Scientist: The target is a NUDIX domain-containing protein, with this sequence: MPPHASHSSGILLFRFQDSRLQMFLVHPGGPFWENRDENAWSIPKGLMEGDENPLQAARREFREETGFDIDGEFLDLGMVRQPSGKMIHAYALQKDLDEKMVVSNKFSLEWPKKSGIVKEYPEIDRAAWLNSEQGKKKIHKGQIAFIDRLVEMLGGGTKGREESVRLENKLSPTEMHRSISSKPSKQLKLTNWSNDHDSK

The starting minibinder is: PMTRREALARLRRLIRERVEQFVAQGRAGDAESFGKHVARIADFLLDMPPEELRAFLAGMDETLRELLGEGLRAVLAA

Predicted complex (target, then binder):
Amino acid sequence: MPPHASHSSGILLFRFQDSRLQMFLVHPGGPFWENRDENAWSIPKGLMEGDENPLQAARREFREETGFDIDGEFLDLGMVRQPSGKMIHAYALQKDLDEKMVVSNKFSLEWPKKSGIVKEYPEIDRAAWLNSEQGKKKIHKGQIAFIDRLVEMLGGGTKGREESVRLENKLSPTEMHRSISSKPSKQLKLTNWSNDHDSK
Amino acid sequence: PMTRREALARLRRLIRERVEQFVAQGRAGDAESFGKHVARIADFLLDMPPEELRAFLAGMDETLRELLGEGLRAVLAA
Repeated sequence: MPPHASHSSGILLFRFQDSRLQMFLVHPGGPFWENRDENAWSIPKGLMEGDENPLQAARREFREETGFDIDGEFLDLGMVRQPSGKMIHAYALQKDLDEKMVVSNKFSLEWPKKSGIVKEYPEIDRAAWLNSEQGKKKIHKGQIAFIDRLVEMLGGGTKGREESVRLENKLSPTEMHRSISSKPSKQLKLTNWSNDHDSK
Repeated sequence: PMTRREALARLRRLIRERVEQFVAQGRAGDAESFGKHVARIADFLLDMPPEELRAFLAGMDETLRELLGEGLRAVLAA
């Protein structure tokens, strides 16, 4: 089995707001993605590096893409194989965060082509807490399985109400200990990158 | 001319090879983030059902054409 060449790992954060399940997803930046919304969002994820196990990689990529350092009781959502052949291993964690405080790395691109105009684009231009229905519409189709698995693990099947109630009793915004990188230099906050384009 | 399945397979291989080459060659300062940007585009294209991909490529707008043509070509020509 190839150790890491085509494997990514990521984290699907979830929370309960007013007793409703919400999932944290991110949207890629750049001119290709600016006007694409459905089938475009993702859990924060990336390729495994060095001797990392999948959870180590998932936590590192979450920090790199969002600026948040997270830890806690992870649920293992398993792997899915993308039609492209890429494997993704996902974990879930119950944790609240302020999506407006996401800080993204950037890249430069001459756009429009041959204009001489070089723009900086965030790797991640939007982040949101989405309910299950919205999440499935917006997430890359190859990742929908992670949402389904999370809902089932939280009791969305034959015992969904009992499991959801127990998990809701665990969640308290006042009891969360947030590990937030407060000082990423030269990064832009996502709220400063609100575009003028329709994001439907 | 080649079949649609052959064209898709050729496109997938080309995208994968060029994304891998771009990531390996890097661009100063932002290569990893740009590599992820291109990889997300490649995954999007390669994950489409064949009918959708055919329609998408036939209806490709100027933004995608420029990005895949010059941006992808720049990555591929490195």

Colleague: All the structures and effects on binding here are computed predictions, not laboratory measurements.

Scientist: Is F44L in the binder a neutral change as far as binding goes?

Colleague: No, it's predicted to be highly detrimental. Binder F44, on helix 2, rests against target F32, W33 and N39, and with leucine there is no reliable bound arrangement. The smaller side chain probably can't replace a ring against that aromatic patch. F44 stays.

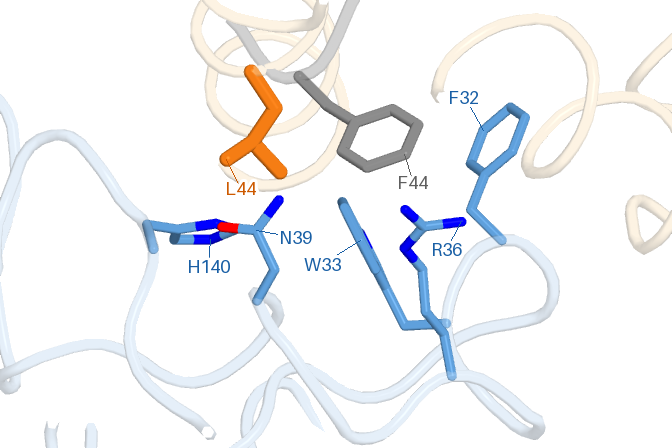
Binder F44L near target F32, W33 and N39, with the old side chain gray, the new one orange and target residues blue. Throughout, dashed lines are the polar contacts of just the one model drawn; the text follows the consensus of the predictions, so the two can differ.

Scientist: Does I41R reduce the binder's affinity?

Colleague: Yes, predicted affinity falls sharply. Binder I41, a helical turn from F44, also meets target F32 and W33. The arginine mutant can't be placed with confidence, plausibly because burying a charge against those rings is costly. The start remains the best design so far.

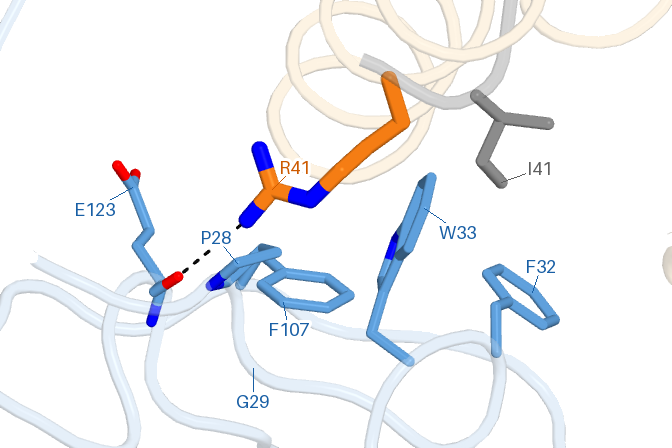
Binder I41R, with target P28, F32, W33 and F107.

Scientist: Would it be true to say that the mutant with E32R and D47I binds more poorly than the start?

Colleague: No, predicted binding is comparable. Binder E32 sits near the like charges of target E49 and E64. Arginine forms salt bridges to those and target E61, though it approaches the positive target R60. Farther along helix 2, binder D47 hydrogen-bonds to target H140 and the S84 backbone. Isoleucine gives up those bonds and lies against target N39, H140 and K141, and the binder shifts. A gain may cancel a loss, but neither mutation is tested alone, and neither is kept.

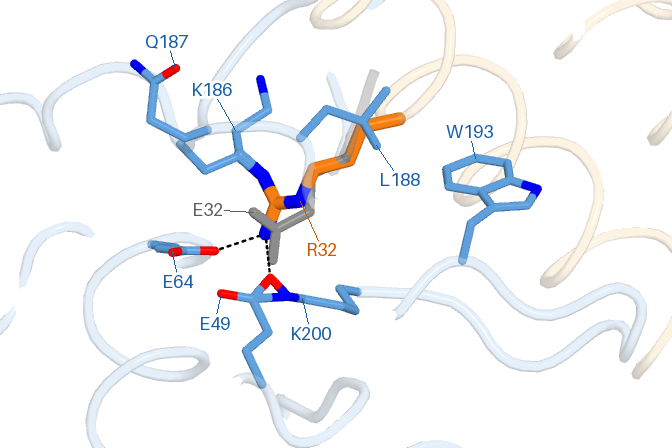
Binder E32R, with target residues including E49 and E64.

Scientist: Could R5A with S33E give the binder a tighter hold?

Colleague: Yes, a much tighter predicted hold, making this the best design so far. Binder position 5, on helix 1, has no consistent target contact either way. On helix 2, binder S33 touches target F107 and hydrogen-bonds to E123. The longer glutamate still meets target F107, reaches K106 and hydrogen-bonds to N105, despite the negative E123 nearby.

The binder shifts, bringing its F22 against target L109 and its R27 into a backbone hydrogen bond with target E110, while losing contacts to target R36 and W111. S33E looks the likelier cause, but the mutations come together, so the credit is uncertain.

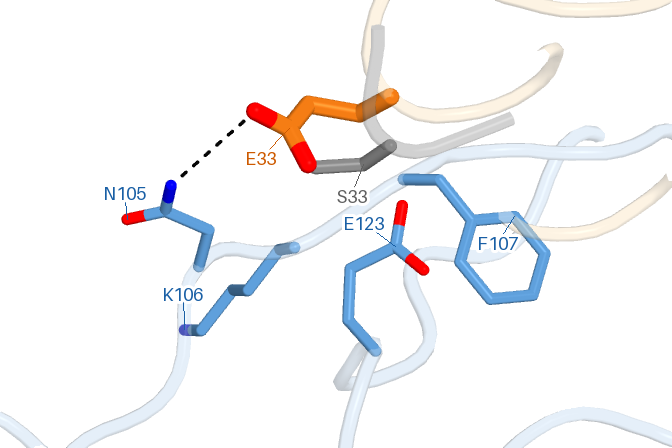
Binder S33E, with target N105, K106, F107 and E123.

Scientist: Is binding worse or better with L8F and D47S added?

Colleague: Far worse in the prediction, so both are dropped. Binder L8, on helix 1, only grazes target S84, while binder D47 contacts target Q82 and hydrogen-bonds to H140. The mutant has no dependable placement. Phenylalanine might crowd the interface, or serine might be too short to replace aspartate, but the effects can't be separated.

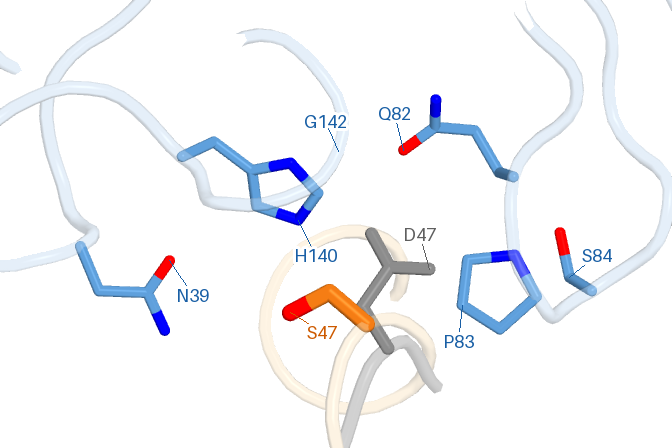
Binder D47S, with target Q82, P83, S84 and H140.

Scientist: Give me a call on G29N: keep, cut, or indifferent?

Colleague: Cut; modelled binding worsens greatly. Binder G29 lies in the loop before helix 2, where its backbone hydrogen-bonds to target S108. Asparagine loses that bond, and binder F22 and R27 let go of target L109 and E110. Glycine may allow a backbone shape that lays this loop along the target strand.

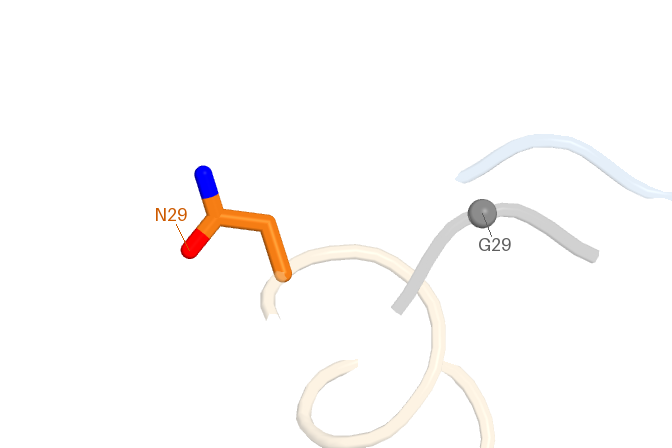
Binder G29N, with the old binder overlaid on the new pose and no target residue near enough to draw.

Scientist: Is H37V neutral for binding?

Colleague: No, it's expected to be very damaging. Binder H37, on helix 2, hydrogen-bonds to the backbone of target G29 and leans on target F107. Valine's short side chain can't make that bond, which may be why no convincing complex emerges. H37 stays.

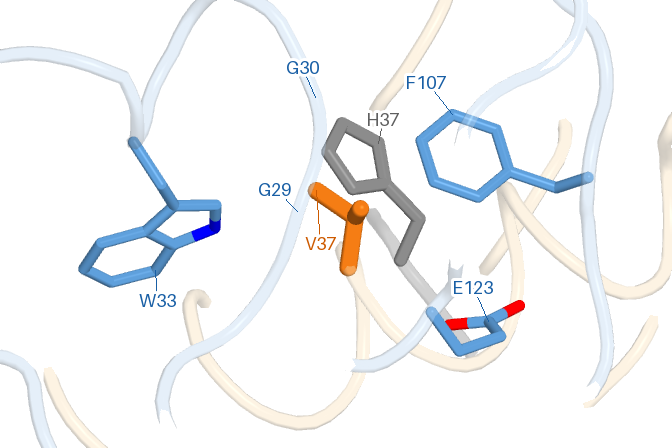
Binder H37V overlaid on the earlier design's pose, with target G29, G30 and F107.

Scientist: Does K36R lower affinity for the target?

Colleague: Yes, it lowers the computed affinity. Binder K36, on helix 2, only brushes target E61, E64 and E123. Arginine makes a salt bridge to target E123, and some other contacts appear, but binder F44 and F56 lose target F32, and binder G29 loses its bond to target S108. Those losses seem to outweigh the gains, so lysine stays.

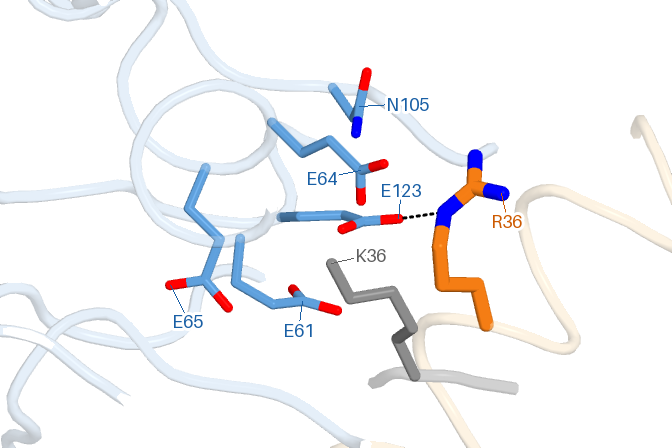
Binder K36R, with target E61, E64, E65 and E123.

Scientist: What's your opinion of G29A: does it bind more poorly than the best design so far?

Colleague: Yes, far more poorly by prediction, so it's set aside. Alanine loses glycine's bond to target S108. The binder moves and its D30 bonds to that serine instead, but binder F22 and R27 again lose target L109 and E110. That even a methyl group does this suggests the loop needs glycine's flexibility or small size.

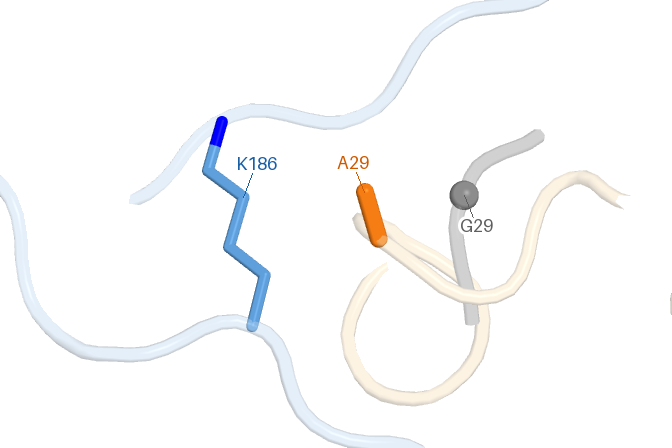
Binder G29A, with the old binder overlaid on the new pose and target K186 drawn.

Scientist: Could L64R tighten the binder's hold?

Colleague: No, the expected hold is much looser, and arginine is dropped. Binder L64, on helix 4, makes a hydrophobic contact with target F32. The mutant has no trustworthy bound position. As with I41R, a charge probably suits that ring poorly.

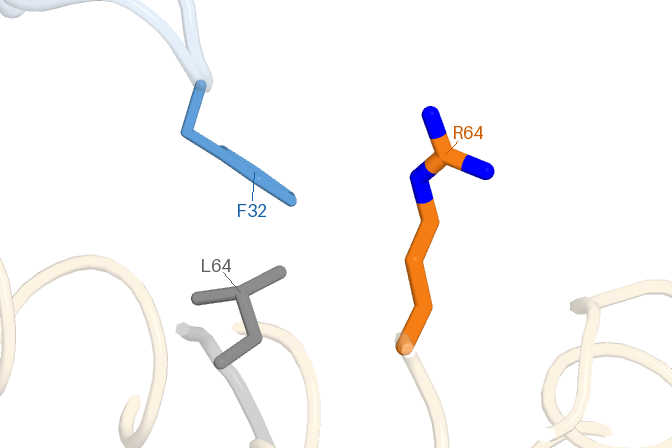
Binder L64R overlaid on the earlier design's pose, beside target F32.

Scientist: Is binding worse or better with A5E and T63V?

Colleague: Neither; it's predicted to be about unchanged. Binder position 5 still has no lasting target contact. On helix 4, binder T63 skims target K113, whereas valine settles against both W111 and K113, and binder E66 gains a salt bridge to that lysine. The added contacts don't explain the flat result. Neither mutation is carried forward.

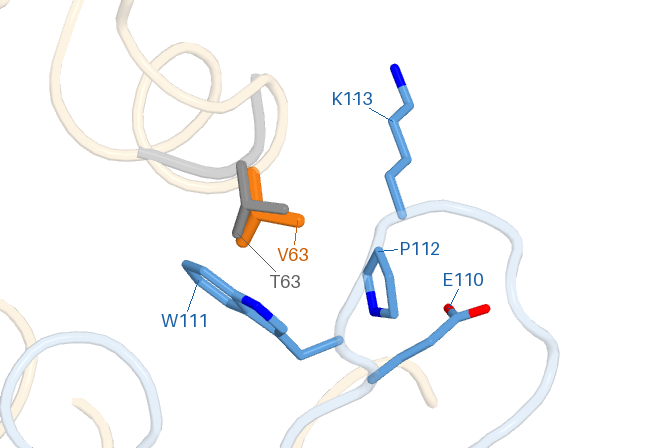
Binder T63V, with target E110, W111, P112 and K113.

Scientist: Your call on K36Y: keep, cut, or indifferent?

Colleague: Cut; predicted binding drops steeply, with no well-defined complex. Tyrosine removes a positive charge near target E61, E64 and E123 and adds a bulky ring. Since arginine also falls short, both lysine's charge and its slim shape may matter, however light its contacts.

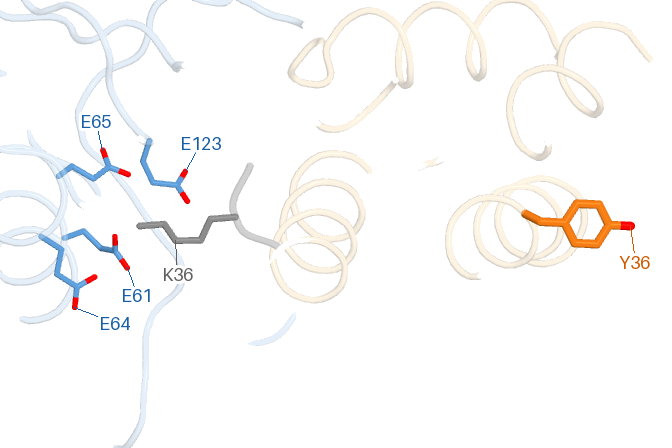
Binder K36Y overlaid on the earlier design's pose, with target E61, E64, E65 and E123.

Scientist: Is H37M a neutral change?

Colleague: No, it's strongly detrimental in the prediction. Methionine still touches target F107 but loses the hydrogen bond to the target G29 backbone. The binder shifts, gaining some contacts while its F22 and R27 leave target L109 and E110. Taken with H37V, this suggests that nonpolar contact can't replace histidine's ring and hydrogen bond, so histidine stays.

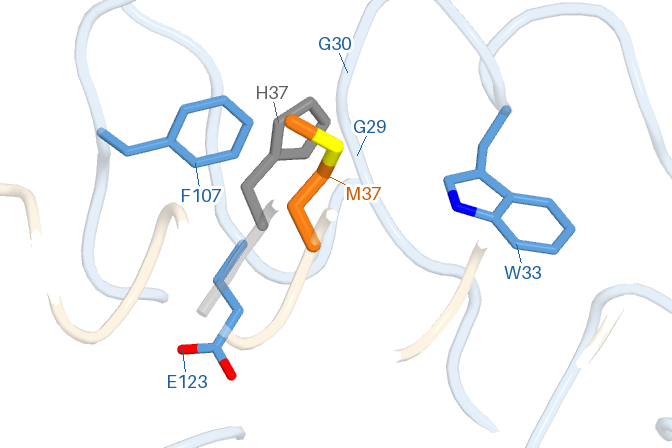
Binder H37M, with target G29, G30, W33 and F107.

Scientist: Does L8I reduce affinity?

Colleague: No, it raises predicted affinity, and joins R5A and S33E in the best design so far. Where leucine hardly reaches target S84, isoleucine sits against it. Binder R12 gains a hydrogen bond to target S6, binder D47 gains one to the target S84 backbone, and binder D61 meets target W111, though binder D43 loses target K86. Branching nearer the backbone may seat helix 1 more snugly.

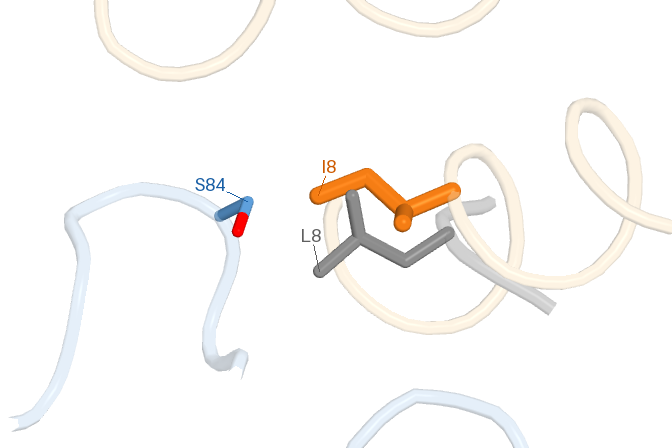
Binder L8I beside target S84.

Scientist: Would you say the mutant with F22V and F34K binds more poorly than that design?

Colleague: Yes, it's predicted to bind far more poorly, and neither mutation is kept. Binder F22, on helix 1, covers target L109, and binder F34, on helix 2, covers target F107 and L109. Valine makes no stable contact, and lysine retains only target F107. The binder shifts, and its I8, R12 and R27 lose contacts too. Uncovering target L109 is a plausible cause, but neither mutation can be blamed alone.

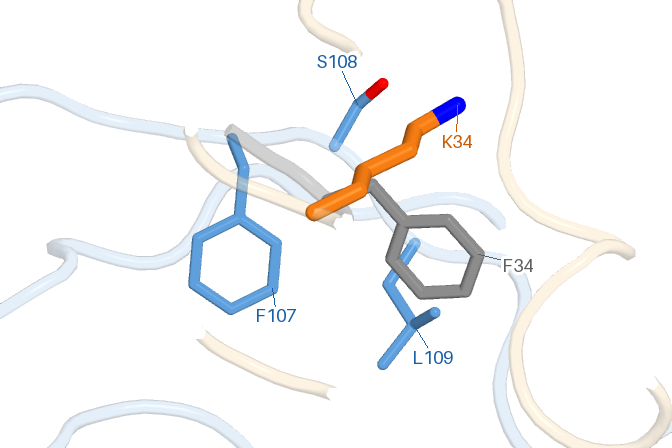
Binder F34K, with target F107, S108 and L109.

Scientist: Could L64Y give a tighter hold on the target?

Colleague: Yes, the modelled hold is tighter, so it's kept. Tyrosine preserves leucine's contact with target F32 and also reaches target W111, while binder F56 regains target R36. A large, uncharged ring seems able to span these aromatic residues, which also fits arginine's poor showing here.

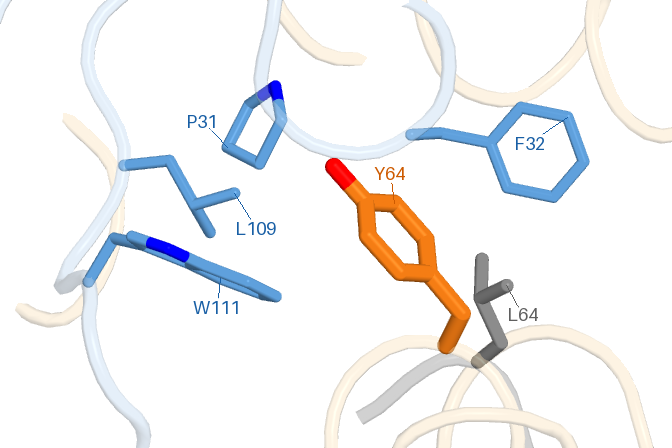
Binder L64Y, with target P31, F32, L109 and W111.

Scientist: Which design is best overall?

Colleague: The one carrying R5A, L8I, S33E and L64Y. It's predicted to bind far better than the start, with a confidently modelled interface. Its sequence is: PMTRAEAIARLRRLIRERVEQFVAQGRAGDAEEFGKHVARIADFLLDMPPEELRAFLAGMDETYRELLGEGLRAVLAA

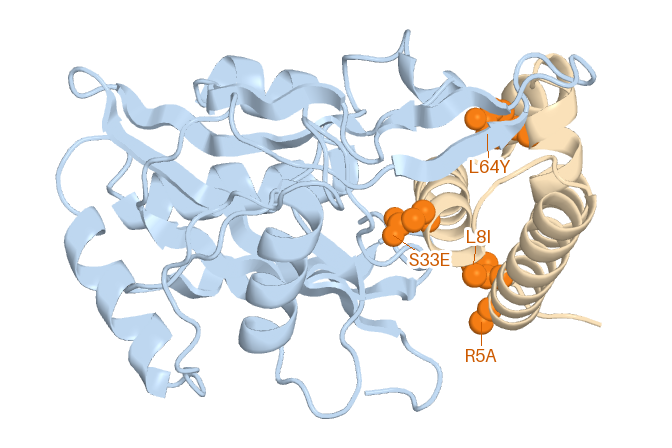
The whole final complex, with the target pale blue, the binder pale orange and the side chains that differ from the start as orange spheres.

Scientist: So what does this target want from a binder?

Colleague: The predictions favor hydrophobic cover for its exposed nonpolar residues. Binder I41 and aromatic F44 meet target F32 and W33, binder Y64 spans target F32 and W111, and binder F22 and F34 together cover target F107 and L109. At the edge, isoleucine at binder position 8 suits target S84.

They also favor well-placed polar groups: binder H37 bonding to the target G29 backbone, binder E33 to target N105, and binder D47 to target H140, though positions 33 and 47 are only changed alongside others. Lysine is preferred at binder position 36, near the target's glutamates. Binder R40 pairs with target E65 but is never varied. Glycine at binder position 29 appears to keep its loop against target S108 to E110.

The predictions disfavor arginine at binder positions 41 and 64, shrinking F44 to leucine, adding a side chain at 29, nonpolar replacements for H37, bulkier residues at 36, and losing the rings at 22 and 34 together. An extra salt bridge doesn't guarantee better predicted binding, especially when aromatic contacts or backbone hydrogen bonds are lost elsewhere.